# Minibinder variants against a Herbaspirillum immunity protein

The target is an Immunity protein 52 domain-containing protein from Herbaspirillum.

Target sequence: MRHLLFSTESPTNSTFSLEWSKVPALAEKKSVVRLIESLLPIWPAPFVSVSEARYEAIHKVFDDRPGVGWMLYLPRTINTQQVPEAQELIAVHDKDGGQQGTIIVSIRDEPFSVDNEEHIKVAASIEMRLVEHDLLPRYSDL

Starting minibinder: MPEVLRELKKTVEFLQEFDATPETVKFHFPDEVVKEVHSLLPPEIQEKYSVEDMRKNGVLKPMVDLLKLLAQ

Predicted starting complex, target first:
């Protein structure tokens, strides 16, 4: 059984998290991406992470910043040269067609698993790269 | 309808597209927001779910009950 934790943090102090298990549709990358894209207009967020609680608790690289886990949305334009370790970068557009942000996908071809050490290494390398380019916010700056 | 409930209603509707149910999905908010949401619910639902229940189990089940009540 896998748990995916979806959490956001808003500048208006509105935050939330979703916990789920045994929801087969949410094991698919495409469905989770669509969920993020559907929630952002309702709950504007300075980041959205899709992860497992254990990754956030014991595996993410920086305690004072959000982890990538499976996916991390940031309200920034991010390209491959900045984060070559990301297996996919998905642009999220606003209603006017401009780029609102980027979904960073750590593992493209299967669901992220906290029990897979290779997945953890990819997610961690992305986090380090994001900090190198000053792209990963501290919680205190949100 | 208060804005926080309107936003929650939209969220519940989108979660239903993924076969999400109160038994498979828990929707959690910070304590202050949970207290606010609880205070906005009708007495019938407030009696069924305490603030502590909503803090532990999330707000999804009370919101589904609210939407059923409003659809009558």
């Amino acid at each position: 059984m896998r748990h995916l934790l979806f959490s956001t943090e808003s500048p208006t102090n509105s935050t939330f998290s979703l916990e789920w298990s045994k929801v087969p549709a949410l094991a698919e990358k495409k469905s989770v991406v669509r969920l993020i894209e559907s929630l952002l207009p309702i709950w504007p967020a300075p980041f959205v992470s899709v992860s497992e609680a254990r990754y956030e608790a014991i595996h993410k690289v920086f305690d004072d910043r959000p982890g990538v886990g499976w996916m991390l949305y940031l309200p920034r334009t991010i390209n491959t040269q900045q984060v070559p370790e990301a297996q996919e970068l998905i642009a999220v557009h606003d209603k006017d067609g401009g780029q609102q942000g980027t979904i960073i996908v750590s593992i493209r071809d299967e669901p992220f698993s906290v029990d897979n050490e290779e997945h953890i290494k990819v997610a961690a390398s992305i986090e380090m790269r994001l900090v190198e380019h000053d792209l990963l916010p501290r919680y205190s700056d949100l | 309808m208060p804005e926080v409930l309107r936003e929650l209603k939209k969220t519940v509707e989108f979660l239903q597209e993924f076969d999400a149910t109160p038994e498979t999905v828990k929707f959690h908010f910070p304590d202050e927001v949970v207290k606010e949401v609880h205070s906005l619910l009708p007495p019938e639902i407030q009696e069924k779910y305490s603030v502590e229940d909503m803090r532990k189990n999330g707000v999804l089940k009370p919101m589904v009950d609210l939407l059923k009540l409003l659809a009558q």

All structures are computed, and each reported shift in binding is a prediction model's assessment of the interface, not a measurement.

## The binder's strand and adjoining loop

The first step is V25S, in the binder's strand, where valine only grazes target Leu18, Glu19, Trp20 and Val23. Predicted affinity increases, and the variant becomes the running best. Serine touches those residues just as lightly, but binder Lys26 now rests on target Glu19, and binder Phe27 on target Ser17. The smaller side chain may let the paired strands settle closer.

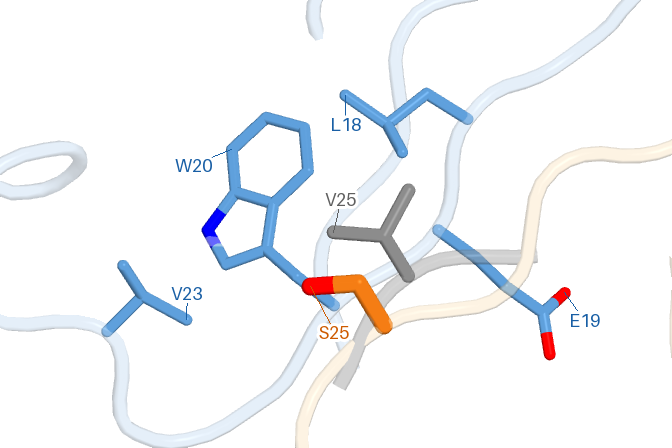
V25S, with the old side chain in gray, the new one in orange, and target Leu18, Glu19, Trp20 and Val23 in blue. Each close-up shows one of several predicted models, with close polar atoms joined by dashes; the text follows the consensus of the predictions, so the two can differ.

T24W alters the preceding loop, where threonine shares a backbone hydrogen bond with target Ser21 and leans on Val23. The calculation strongly disfavors it, and threonine stays. No reliable binding pose emerges, possibly because the bulky indole cannot fit where the backbones meet.

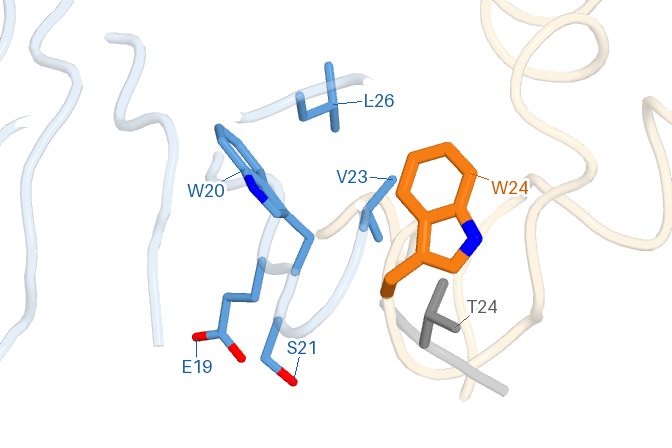
T24W beside target Trp20, Ser21 and Val23.

H28Y replaces a strand histidine that pairs with the backbone of target Ser17 and lies against Glu19. Predicted affinity is essentially unchanged, and the change is set aside. Tyrosine preserves both contacts, suggesting that backbone pairing matters more here than the type of ring.

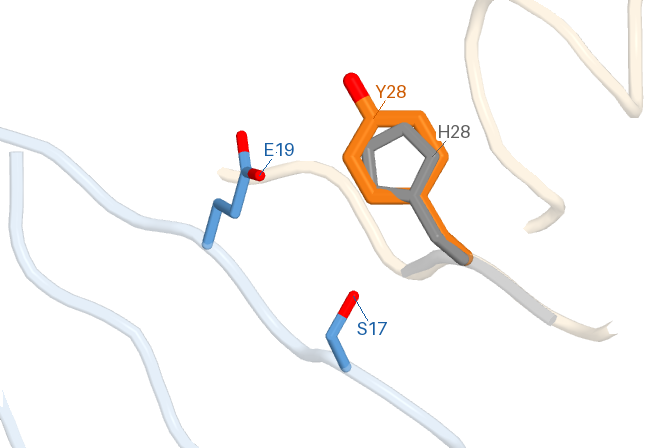
H28Y with target Ser17 and Glu19.

## The binder's first helix

T11R changes a threonine that contacts target Leu39 and hydrogen-bonds to Trp43. Predicted affinity decreases sharply, so the running best stands. The model cannot place this binder with confidence; a long, charged side chain probably suits this hydrophobic patch poorly.

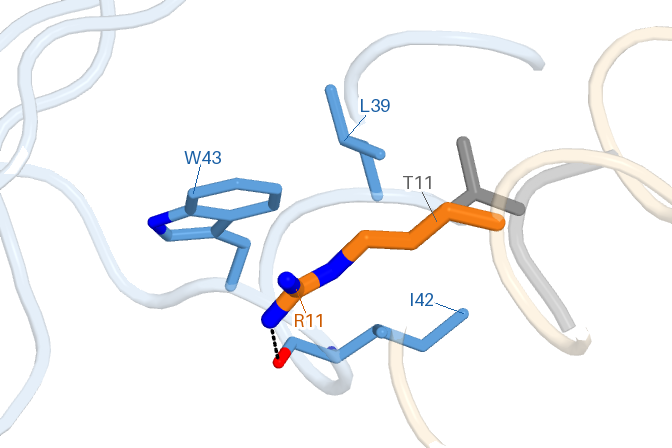
T11R near target Leu39, Ile42 and Trp43.

E7V+T11L replaces the same threonine along with binder Glu7, which lies against target Ile42 and Trp43. The calculation is indifferent, and neither change is kept. Valine retains the glutamate's contacts, while leucine gives up the hydrogen bond and meets target Leu39, Ile42 and Trp43. Added nonpolar contact may offset the lost bond, though the two changes cannot be separated.

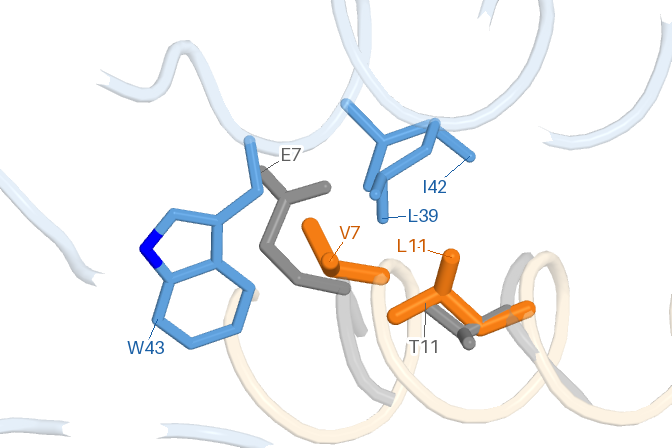
E7V+T11L with target Leu39, Ile42 and Trp43.

One turn along the helix, F14I removes a ring that rests on target Ser38 and Ile42. Predicted affinity increases greatly, and the change joins V25S in the running best. Isoleucine contacts target Arg34, binder Thr11 switches its hydrogen bond from target Trp43 to Ser38, and binder Val33 reaches target Phe16. Binder Glu7 and Leu8 lose touch with target Trp43. A smaller hydrophobic residue may let the helix seat more comfortably against the target's helix.

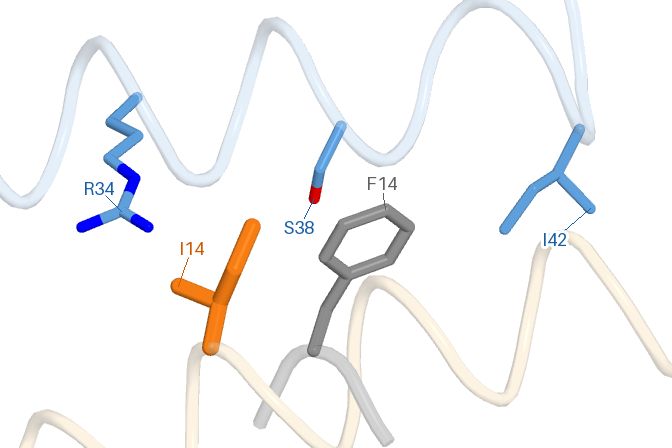
F14I facing target Arg34, Ser38 and Ile42.

## The loop after the strand and the periphery

F29Y adds a hydroxyl to a binder loop residue that sits against target Phe16 and Trp43. It is disfavored by the calculation and dropped. Tyrosine keeps both partners, but the first helix's contacts rearrange. A polar group may be costly to bury between these aromatic rings.

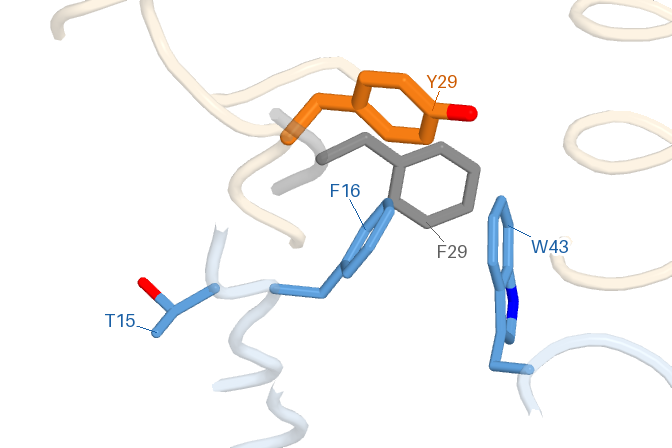
F29Y with target Thr15, Phe16 and Trp43.

L66Y lies in the binder's fifth helix, where leucine has no lasting contact with the target. Predicted affinity stays about level, and leucine is retained. Tyrosine does not engage the target either. Several first-helix contacts shift just as they do with F29Y, so those shifts probably do not explain that step's result.

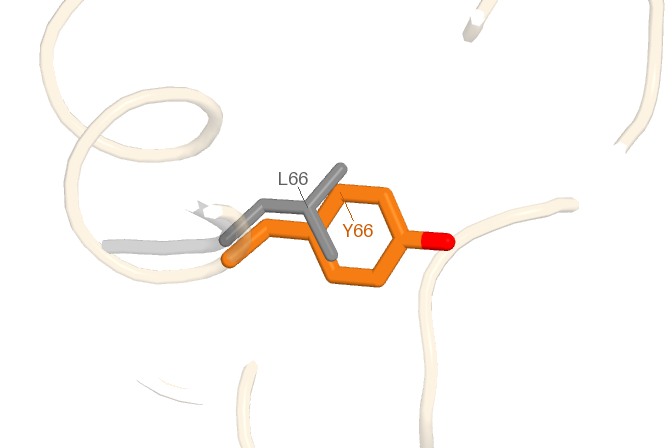
L66Y, with the old binder laid onto the new pose and no target residue close enough to draw.

V4I, near the start of the first helix, enlarges a valine that only brushes target Ile42 and Trp43. The calculation shows no clear preference, and the running best stands. Isoleucine merely skims target Ile42, apparently too peripheral to contribute.

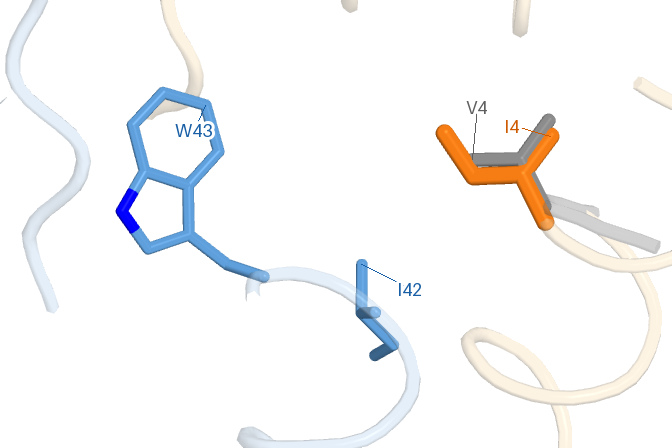
V4I near target Ile42 and Trp43.

## Side chains facing the target's strand and helices

F27Q replaces the binder's strand phenylalanine, which lies against target Leu18. The change is strongly disfavored by the calculation and discarded. Glutamine reaches target Phe16 and Leu18, but binder Leu15 loses target Leu18 and binder Val33 loses target Phe16. Burying an amide among nonpolar groups likely costs more than its contacts return.

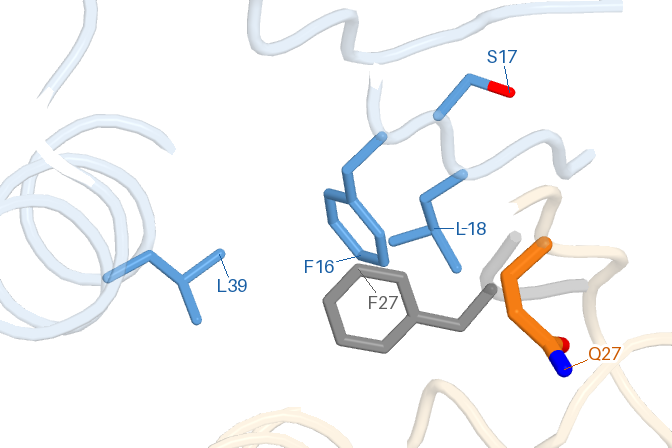
F27Q among target Phe16, Ser17, Leu18 and Leu39.

L15Y+D31G alters a first-helix leucine touching target Leu18 and Leu35, and a second-helix aspartate with no stable target contact. Predicted affinity decreases steeply, and neither change is carried forward. Tyrosine adds target Leu26 to the leucine's partners, glycine remains unengaged, and binder Phe29 moves from target Trp43 to Ile42. The larger ring may crowd the interface, or glycine may loosen its helix; this step cannot tell which.

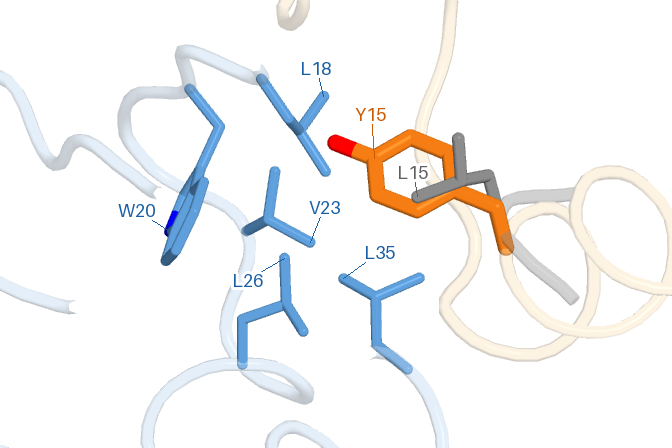
L15Y with target Leu18, Leu26 and Leu35.

E7K+F29I reverses the charge of a binder residue lying on target Ile42 and replaces the ring that meets target Phe16 and Trp43. The calculation favors the pair, and both enter the running best. Lysine spans target Ile42 and Trp43, while isoleucine keeps only target Phe16. Binder Leu8 and Thr11 regain target Trp43, and binder Lys10 contacts target Ile42. A smaller loop residue may leave the helix more room around the tryptophan, but neither change can be credited alone.

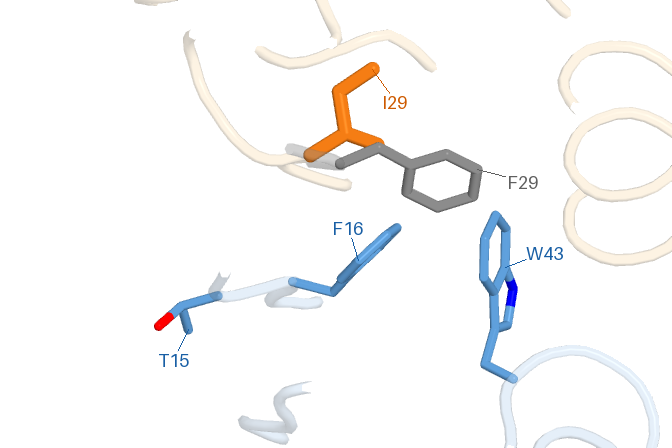
F29I beside target Thr15, Phe16 and Trp43.

F27L revisits the strand phenylalanine, which now contacts target Phe6, Phe16, Ser17 and Leu18. Predicted affinity holds roughly steady, and phenylalanine stays. Leucine makes only glancing contact with target Ser17 and Leu18. Set beside F27Q, this suggests that nonpolar character matters more than extensive contact.

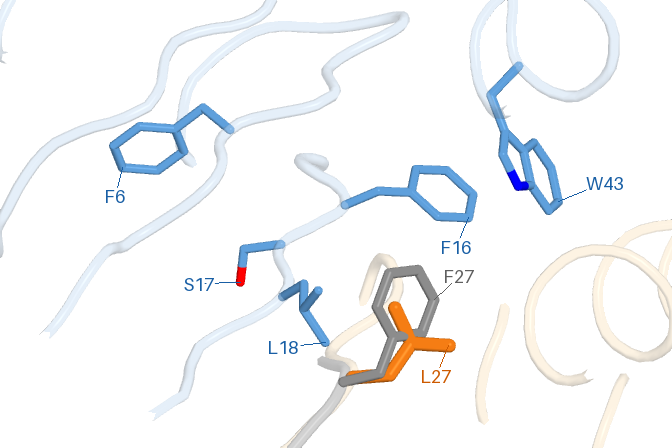
F27L among target Phe6, Phe16, Ser17 and Leu18.

F18I, toward the end of the first helix, removes a ring resting on target Leu26, Ser31, Arg34 and Leu35. It is neither favored nor disfavored by the calculation and is not adopted. Isoleucine settles against target Ala25 and Leu26, a smaller hydrophobic footprint that seems to suffice.

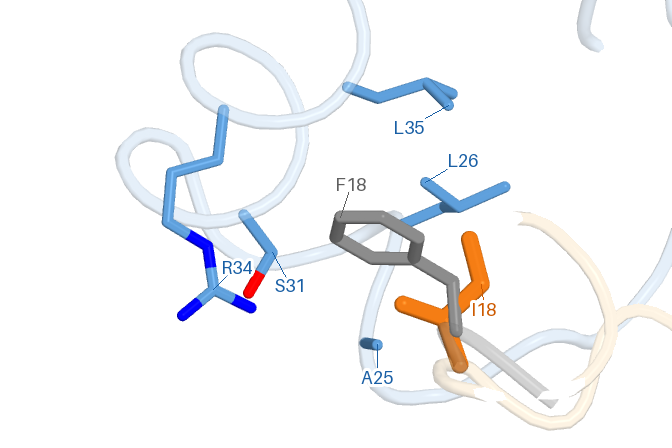
F18I with target Ala25, Leu26, Ser31, Arg34 and Leu35.

F27N puts a short amide in place of the ring spanning target Phe6, Phe16, Ser17 and Leu18. A large decrease in predicted affinity follows, and the change is dropped. Asparagine keeps only target Phe16, and the binder shifts: its Thr24 loses the backbone bond to target Ser21, and its Phe18 leaves target Leu26 and Ser31. As with glutamine, polarity at a hydrophobic site is the likely cause.

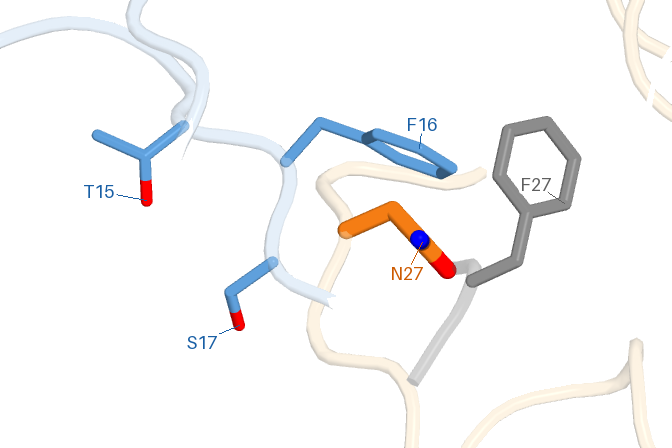
F27N near target Thr15, Phe16 and Ser17, with the old binder laid onto the new pose.

T11M replaces the helix threonine, whose hydrogen bond is now to target Trp43. Predicted affinity changes little, and threonine is retained. Methionine lies against the tryptophan instead, and binder Glu17 forms a salt bridge with target Arg34. Since a long, neutral side chain is tolerated, arginine's earlier penalty probably owes more to charge than to length.

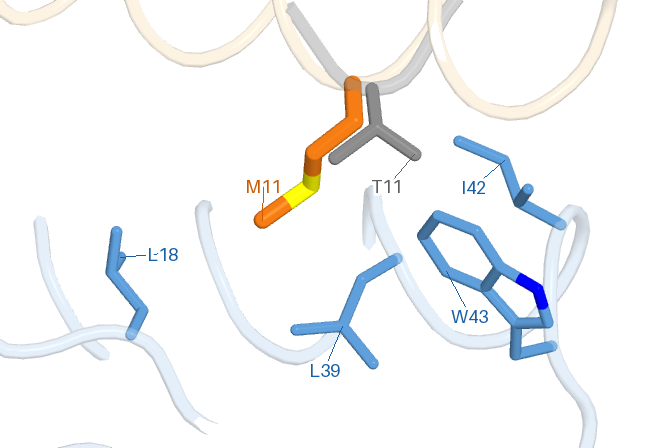
T11M with target Leu18, Leu39, Ile42 and Trp43.

## The whole interface

The best design overall carries E7K+F14I+V25S+F29I. The calculation strongly favors it over the start and models its interface with confidence.

Final sequence: MPEVLRKLKKTVEILQEFDATPETSKFHIPDEVVKEVHSLLPPEIQEKYSVEDMRKNGVLKPMVDLLKLLAQ

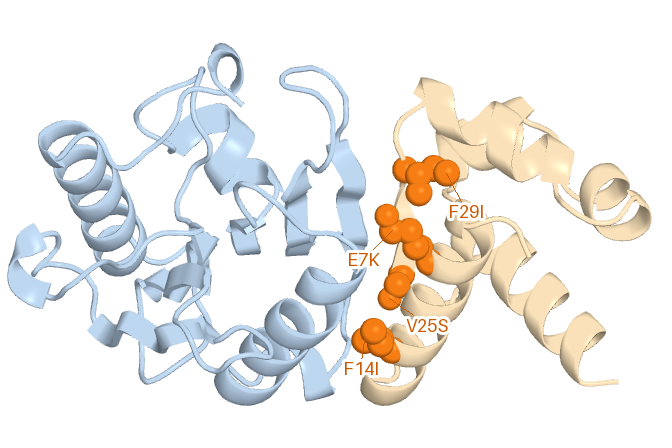
The final complex, with the target in pale blue, the binder in pale orange and side chains that differ from the start as orange spheres.

The predictions favor a binder that pairs a strand with the target's strand and lays a helix over the neighboring hydrophobic surface. Binder positions 24, 26 and 28 form backbone hydrogen bonds with target Ser21, Glu19 and Ser17, respectively. In this stretch, serine is preferred to valine at 25, and either histidine or tyrosine serves at 28. Position 27, facing target Phe16 and Leu18, calls for a nonpolar residue such as phenylalanine or leucine.

On the binder's helix, isoleucine is much preferred to phenylalanine at 14. Leucine at 15 covers target Leu18, position 18 accepts phenylalanine or isoleucine, and position 11 tolerates the uncharged residues tried beside target Trp43. Lysine at 7 and isoleucine at 29 are favored as a pair. The predictions argue against tryptophan at binder position 24, arginine at 11, amides at 27, tyrosine at 29, and tyrosine at 15 combined with glycine at 31.